# Substitutions in a minibinder against a Streptomyces acyltransferase

The target is an acyltransferase from Streptomyces, or possibly one domain of it.

Target sequence: MPSTEAPLRLTVAALMHLTGERQADLAAGLGLNQTQISRKQAGTTAWSLSDVDRLSAHYGIPVGDLLVGVKGAPGVVSCCPRRRFFLERDHER

Starting binder: PTIKSVIDAAEEIAEKIDLTRKEAEKKSLAELIQIAQLLFMLKELMKARIRSKKVSKKEKRRARRTLRRVSRLMRKAKVHLEKKIREINQ

Predicted complex (target, then binder):
Amino acid sequence: MPSTEAPLRLTVAALMHLTGERQADLAAGLGLNQTQISRKQAGTTAWSLSDVDRLSAHYGIPVGDLLVGVKGAPGVVSCCPRRRFFLERDHER
Amino acid sequence: PTIKSVIDAAEEIAEKIDLTRKEAEKKSLAELIQIAQLLFMLKELMKARIRSKKVSKKEKRRARRTLRRVSRLMRKAKVHLEKKIREINQ
Repeated sequence: MPSTEAPLRLTVAALMHLTGERQADLAAGLGLNQTQISRKQAGTTAWSLSDVDRLSAHYGIPVGDLLVGVKGAPGVVSCCPRRRFFLERDHER
Repeated sequence: PTIKSVIDAAEEIAEKIDLTRKEAEKKSLAELIQIAQLLFMLKELMKARIRSKKVSKKEKRRARRTLRRVSRLMRKAKVHLEKKIREINQ
């Protein structure tokens, strides 16, 4: 059963693997609990748009790059009024 | 019909991924993420072959060799992803 969110779950799994994070570590970084992460990665609960913003902040990766391979992920998704993204170089971690 | 395993396909895919420093620095962050996704999938596929009772010892050795190659590529991908993330966030 193809899912439009399967690429995002794969991206999160790959990023967690690369960073050495366990689900509890990611949960802490996103302000969620481990059960919520487990459900999202199992596909039982969807990654919401606000979750994607939290993932973007957590990894320092723009939403458009996080959603690579997600069908229908447009360039206008983010509407930051100032548009810059702003590269907050001080955006840590 | 061939007796070729999925392992041959994984090796061919991994060979096409070029993460030498020069080429990795040319890749966008999105491309590096797609490569990380693919490498993670290959890793999981090789692990499944290694655990399978239907796969011969000879093919398991090939799967382990491929898994080591994929793991080396994942380490390179991590280095370059971290660098690009720092550049965006500095």

Every structure and effect described here comes from computational prediction, and none has been confirmed by experiment.

1. The first variant puts Asn89Leu at the end of helix 4 of the starting binder, our initial reference. Predicted binding strength is far lower than for the reference. Asn89 hydrogen bonds to the backbone of target Gly60, whereas the leucine variant cannot be placed on the target with confidence. A leucine side chain cannot make that bond, so the substitution probably removes a polar anchor.

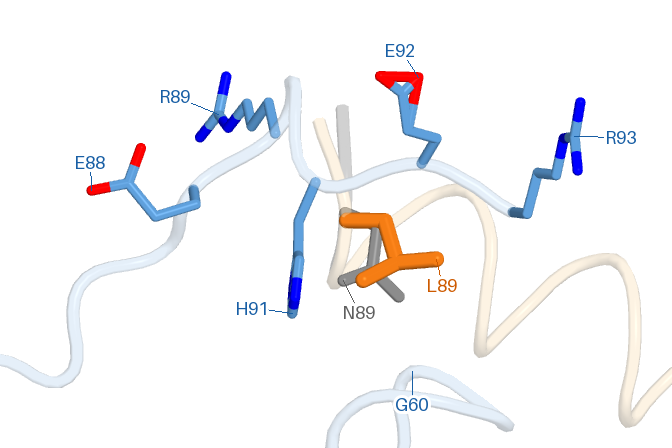
Asn89Leu near target Gly60, with the old side chain in gray, the new one in orange and target residues in blue. The close-ups each come from a single predicted structure, whose polar contacts are dashed; a bond that most other predictions lack is treated as absent in the text.

2. Leu45Asn lies in binder helix 3. Computed affinity improves greatly, and this variant becomes the reference. The binder shifts on the target, but neither leucine nor asparagine holds a steady contact here, so the contacts at this position do not explain the gain.

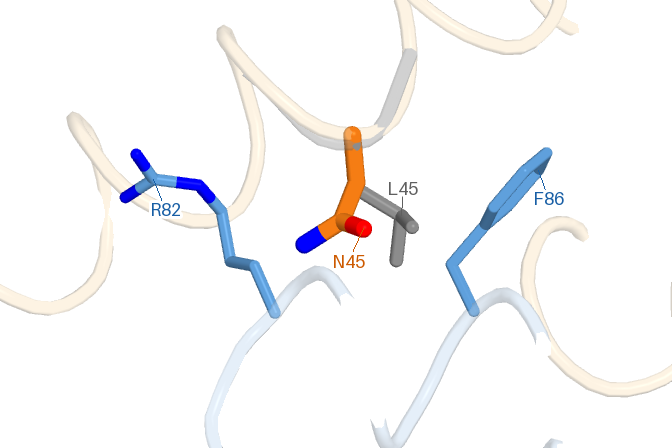
Leu45Asn, shown with target Arg82 and Phe86.

3. Arg49Met sits one turn further along helix 3. Relative to the reference, it strengthens the modelled association and is carried forward. Arg49 forms a salt bridge with target Asp90, while methionine finds no lasting partner. The binder also moves, and its Lys78 loses a hydrogen bond to the backbone of target Leu18. Both polar contacts seem dispensable, though their loss does not tell us why the design improves.

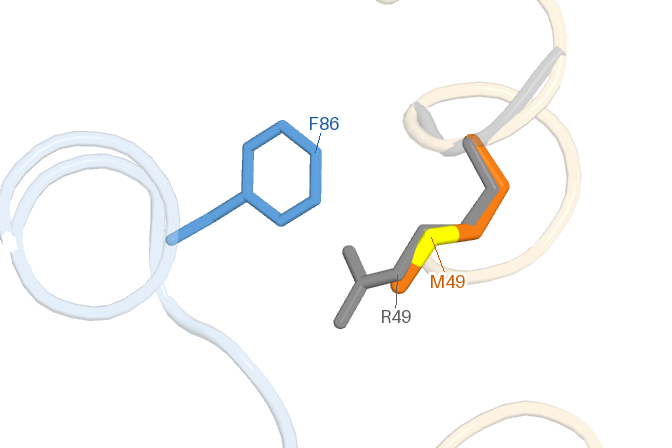
Arg49Met, shown with target Phe86.

4. Met41Asp is also in helix 3. Predicted binding strength is lower than for the reference, so methionine stays. Met41 rests against target Leu10 and Cys80, whereas aspartate only grazes target Leu10 and Arg84 in a shifted pose. A short, charged side chain is probably a poor match for this nonpolar spot. Binder Lys78 regains its backbone hydrogen bond, but that evidently does not compensate.

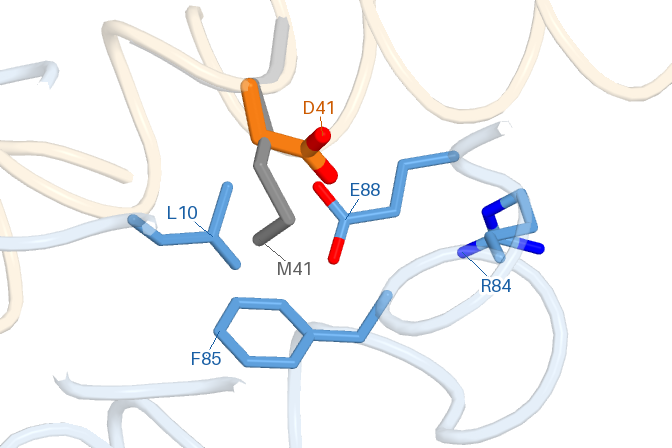
Met41Asp among target Leu10, Arg84, Phe85 and Glu88.

5. This variant combines Thr2Tyr in the N-terminal loop, Ile3Asp in helix 1 and Phe40Ile in helix 3. Expected affinity falls sharply, and none is kept. Binder residues 2 and 3 have no stable target contacts in the reference, but Phe40 lies across target Leu10, Ala13, Ala14 and His17. The variant has no reliable pose. Losing the broad ring is a plausible cause, although a charge at position 3 could also disturb the binder's own fold.

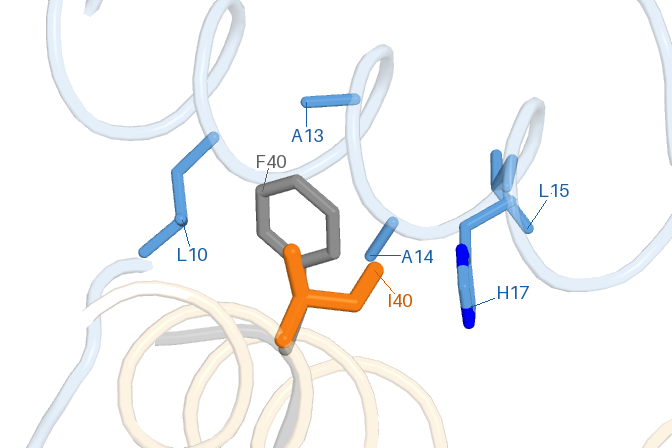
Phe40Ile beside target Leu10, Ala13, Ala14 and His17.

6. Ile13Asn in helix 1 comes with Ala48Glu and Met49Ile in helix 3. Together they strengthen the predicted association, and all three pass into the reference. As the pose adjusts, position 13 gives up a marginal contact with target Val76, Glu48 brushes target Arg84, and position 49 still has no steady partner. Attraction between glutamate and arginine may help, but the contact is slight and no single substitution can take the credit.

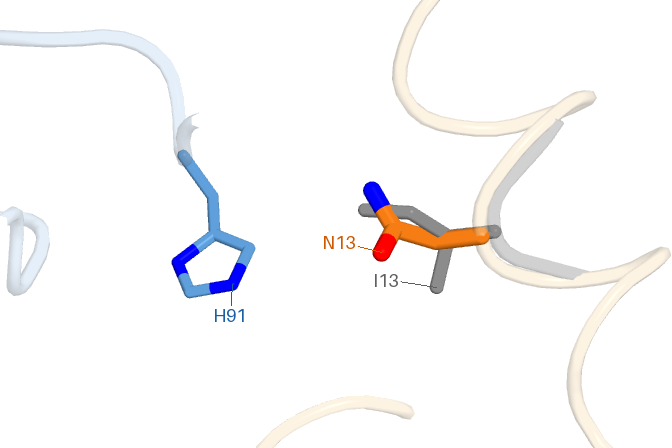
Ile13Asn, shown with target His91.

7. Phe40Asp in helix 3 is joined by Lys78Val and Asn89Tyr in helix 4. Modelled binding strength is far below that of the reference, which stands. The original side chains meet the target at the patch from Leu10 to His17, at Leu18 and at Gly60, respectively, and without them no dependable arrangement emerges. Putting a carboxylate on a largely nonpolar patch is likely to be costly, but any of the three could contribute.

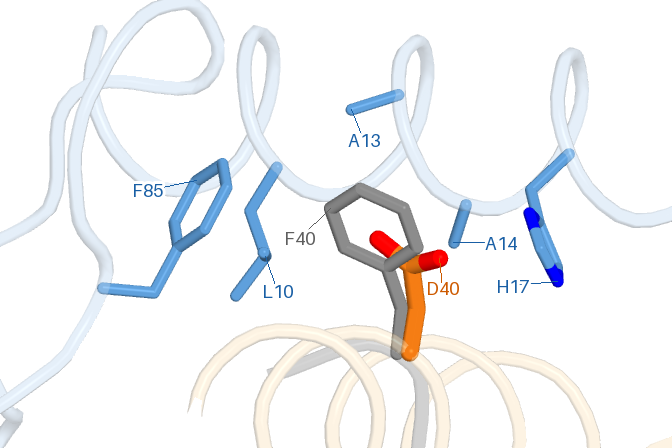
Phe40Asp with target Leu10, Ala13, Ala14, His17 and Phe85.

8. Glu48Leu exchanges an acid for a hydrophobic residue in helix 3. Computed affinity shows no real departure from the reference, and Glu48 remains. Leucine trades the light touch on target Arg84 for packing against target Phe85. The two contacts may be of similar value, or both may matter little. Either way, a negative charge does not seem necessary here.

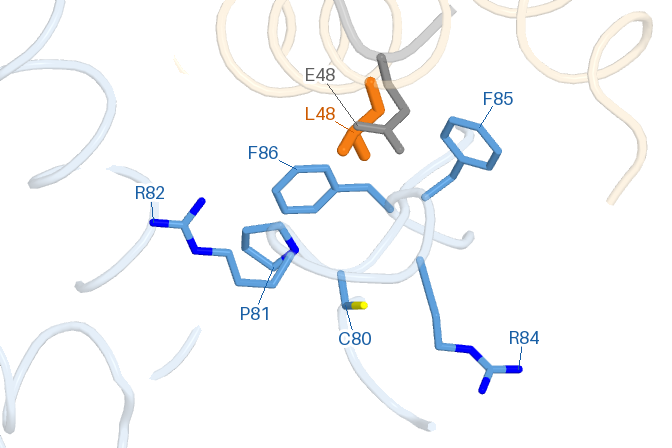
Glu48Leu near target Arg84, Phe85 and Phe86.

9. Met41Val and Glu44Trp in helix 3 accompany Ile85Val in helix 4. Relative to the reference, they leave the predicted association about the same and are not retained. Met41 by now only skims target Val77 and Phe85, while valine, in a shifted pose, packs against target Leu10 and Phe85. Position 44 switches from target Phe85 to Pro81, and Val85 preserves the isoleucine's contacts with target Gly60 and Ile61. Smaller nonpolar residues appear acceptable at binder positions 41 and 85, though opposing effects could be cancelling.

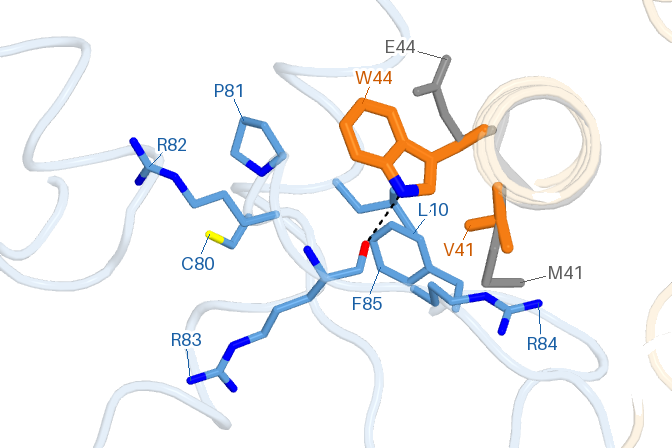
Met41Val and Glu44Trp with target Leu10 and the stretch from Cys80 to Phe85.

10. Ser5Asn and Val6Arg in helix 1 are combined with Leu29His in helix 3. Predicted binding strength is much lower, and the reference is unchanged. Position 5 has no steady contact in either form. Val6 packs against target Phe86, whereas arginine only just reaches target Cys79 and Pro81. His29 keeps the leucine's contact with target Asp65 but loses Ile61, and in the altered pose binder Asn89 no longer bonds to target Gly60. Making two hydrophobic contact residues polar may be responsible, but their shares cannot be separated.

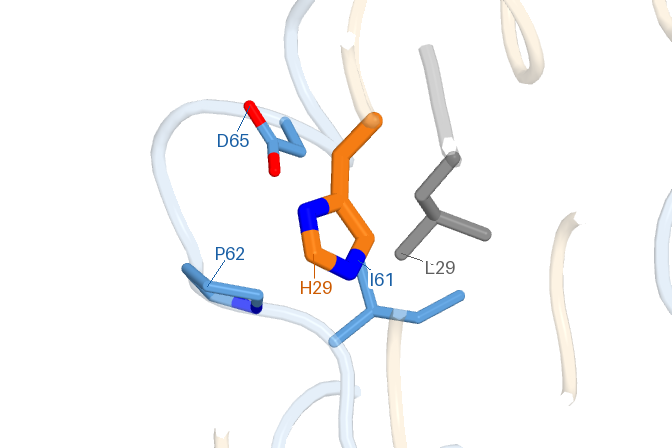
Leu29His beside target Ile61, Pro62 and Asp65.

11. Glu48Asp shortens the acidic side chain in helix 3 by one carbon. Expected affinity is essentially that of the reference, so glutamate stays. Aspartate turns the glancing contact with target Arg84 into a salt bridge, and binder Leu38 picks up target Val76. An ion pair with a target loop may barely repay the cost of shedding water and ordering its partners, which would fit the similar results for glutamate, leucine and aspartate.

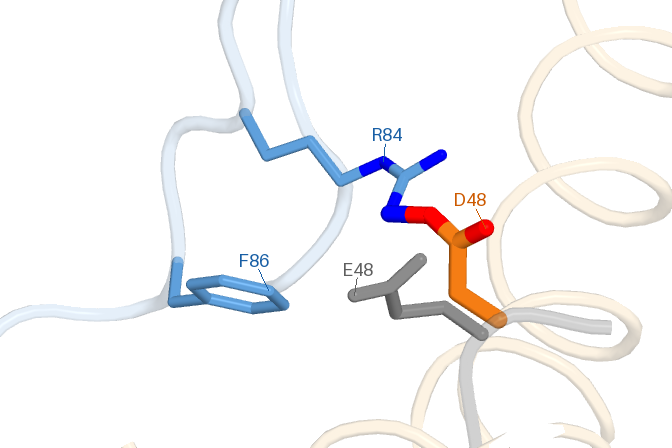
Glu48Asp with target Arg84 and Phe86.

12. Met74Arg introduces a positive charge into helix 4. Relative to the reference, it weakens the modelled association and is dropped. Like methionine, arginine lies against target His17 and Leu18, and it adds a hydrogen bond to the Leu18 backbone. The binder moves, bringing its Gln34 onto target Ala73 and its Ala36 onto target Leu18, but its Lys43 loses a hydrogen bond to target His17. That loss, or the cost of partly burying a charge, may outweigh the additions.

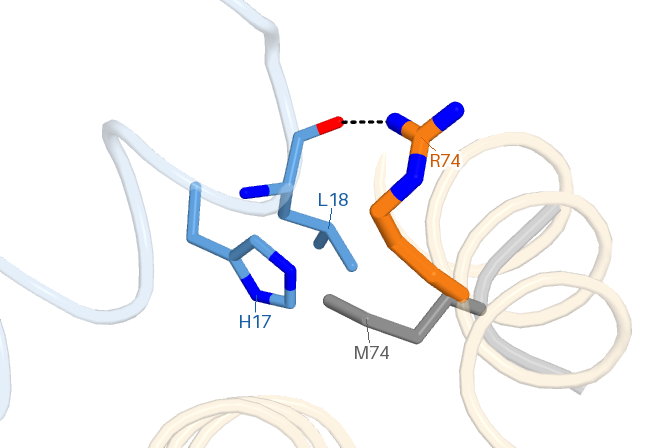
Met74Arg against target His17 and Leu18.

13. Asn45Gly removes a side chain from helix 3. Predicted binding strength is level with the reference, which keeps asparagine. In the current reference, Asn45 hydrogen bonds to the backbone of target Phe85. Glycine makes only faint contact with target Cys79 and Pro81, while a change of pose sets binder Pro1 against target Ser78 and binder Met41 against target Val70 and Cys80. The hydrogen bond thus seems replaceable, perhaps because this part of the target offers other ways to pack.

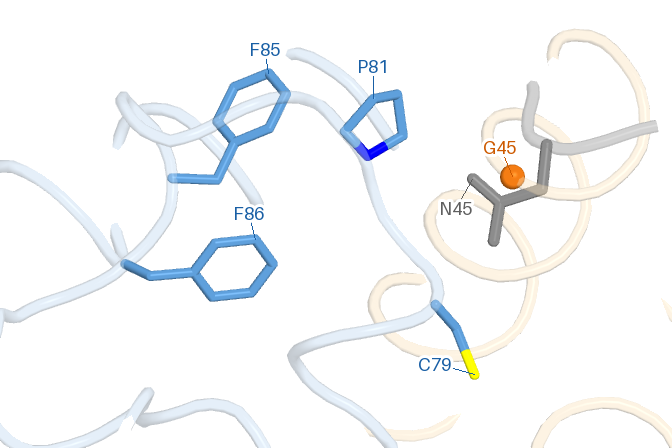
Asn45Gly among target Cys79, Pro81, Phe85 and Phe86.

14. Lys78Leu removes a charge from helix 4. Computed affinity declines steeply, and lysine is retained. Lys78 packs against target Leu18, while leucine contacts both His17 and Leu18, and binder Leu81 also reaches Leu18. However, the binder shifts and its Phe40 loses target Leu10, Ala14 and His17. The likely reading is that extra local packing comes at the expense of a more valuable aromatic contact.

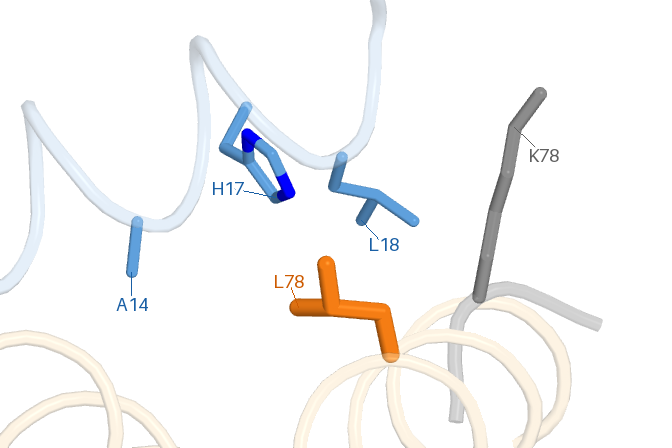
Lys78Leu with target Ala14, His17 and Leu18.

15. Gln37Phe places an aromatic ring in the middle of helix 3. It greatly weakens the predicted association, and the reference stands. Gln37 lies against target Leu10 and hydrogen bonds to target Thr11, whereas the variant has no well-defined position on the target. Phenylalanine cannot supply that bond and may also be too bulky for the site.

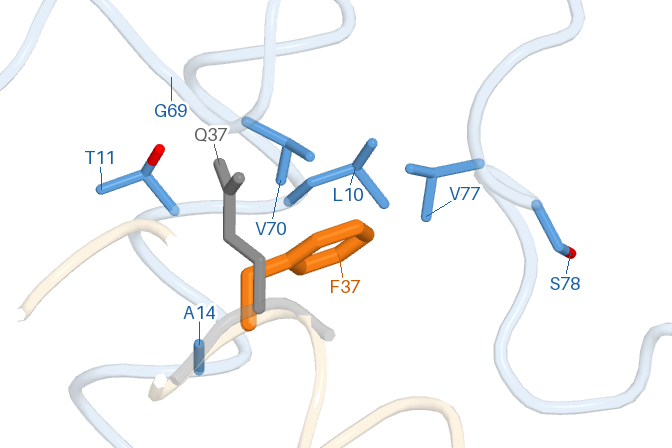
Gln37Phe near target Leu10, Thr11 and Ala14.

16. Phe40Tyr and Asn45Met in helix 3 come with Asn89His in helix 4. Modelled binding strength is about level with the reference, and they are not adopted. Tyr40 covers the same four target residues as phenylalanine, and His89 keeps both the packing and the backbone hydrogen bond at target Gly60. Met45 loses the bond to target Phe85 and gains no steady contact. Preserving the ring at 40 and the hydrogen bond at 89 probably explains the tolerance.

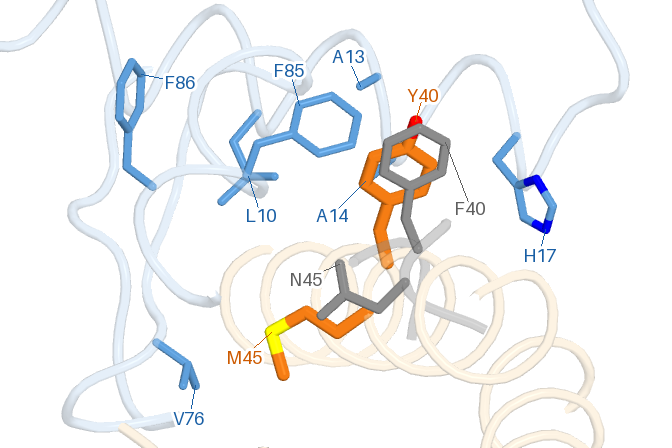
Phe40Tyr and Asn45Met with target Leu10, Ala13, Ala14, His17, Phe85 and Phe86.

The best design overall is variant 6, which differs from the start by Ile13Asn, Leu45Asn, Ala48Glu and Arg49Ile. It is predicted to bind far better than the starting binder, and its interface is modelled with confidence.

Final binder: PTIKSVIDAAEENAEKIDLTRKEAEKKSLAELIQIAQLLFMLKENMKEIIRSKKVSKKEKRRARRTLRRVSRLMRKAKVHLEKKIREINQ

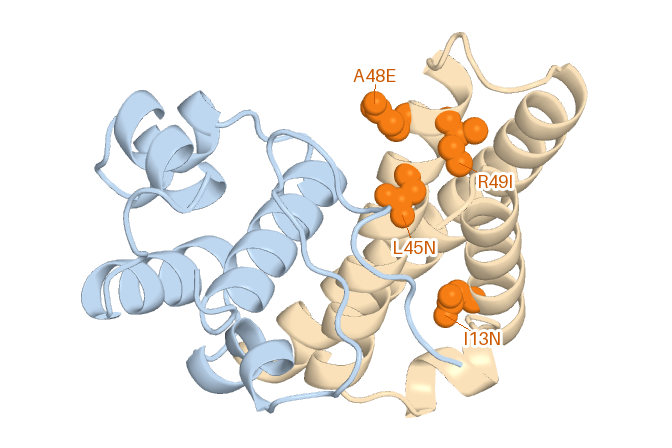
The whole final complex, with the target in pale blue, the binder in pale orange and side chains that differ from the start as orange spheres.

The predictions favor a binder whose helices 3 and 4 cover two patches on this target. Against the target helix bearing Leu10 to Leu18, they favor an aromatic ring at binder position 40, a hydrogen-bonding glutamine at 37, methionine at 74 and lysines at 43 and 78. Against target Gly60 to Val68, they favor aliphatic residues at binder positions 29, 33 and 85, with asparagine or possibly histidine at 89 to bond to the Gly60 backbone.

The computed gains arise outside this core, and the contacts explain them poorly. Binder position 45 does much better with asparagine than with leucine, yet accepts glycine and, in combination, methionine. Position 49 prefers methionine to arginine and carries isoleucine in the best design, while 48 takes either an acid or leucine.

The predictions argue against aspartate at binder position 41, phenylalanine at 37, arginine at 74 and leucine at 78 or 89. Less certainly, since the evidence comes from combined substitutions, they disfavor losing the ring at 40 or making 6 and 29 polar. An added contact is not expected to help if it dislodges those that already seat the binder.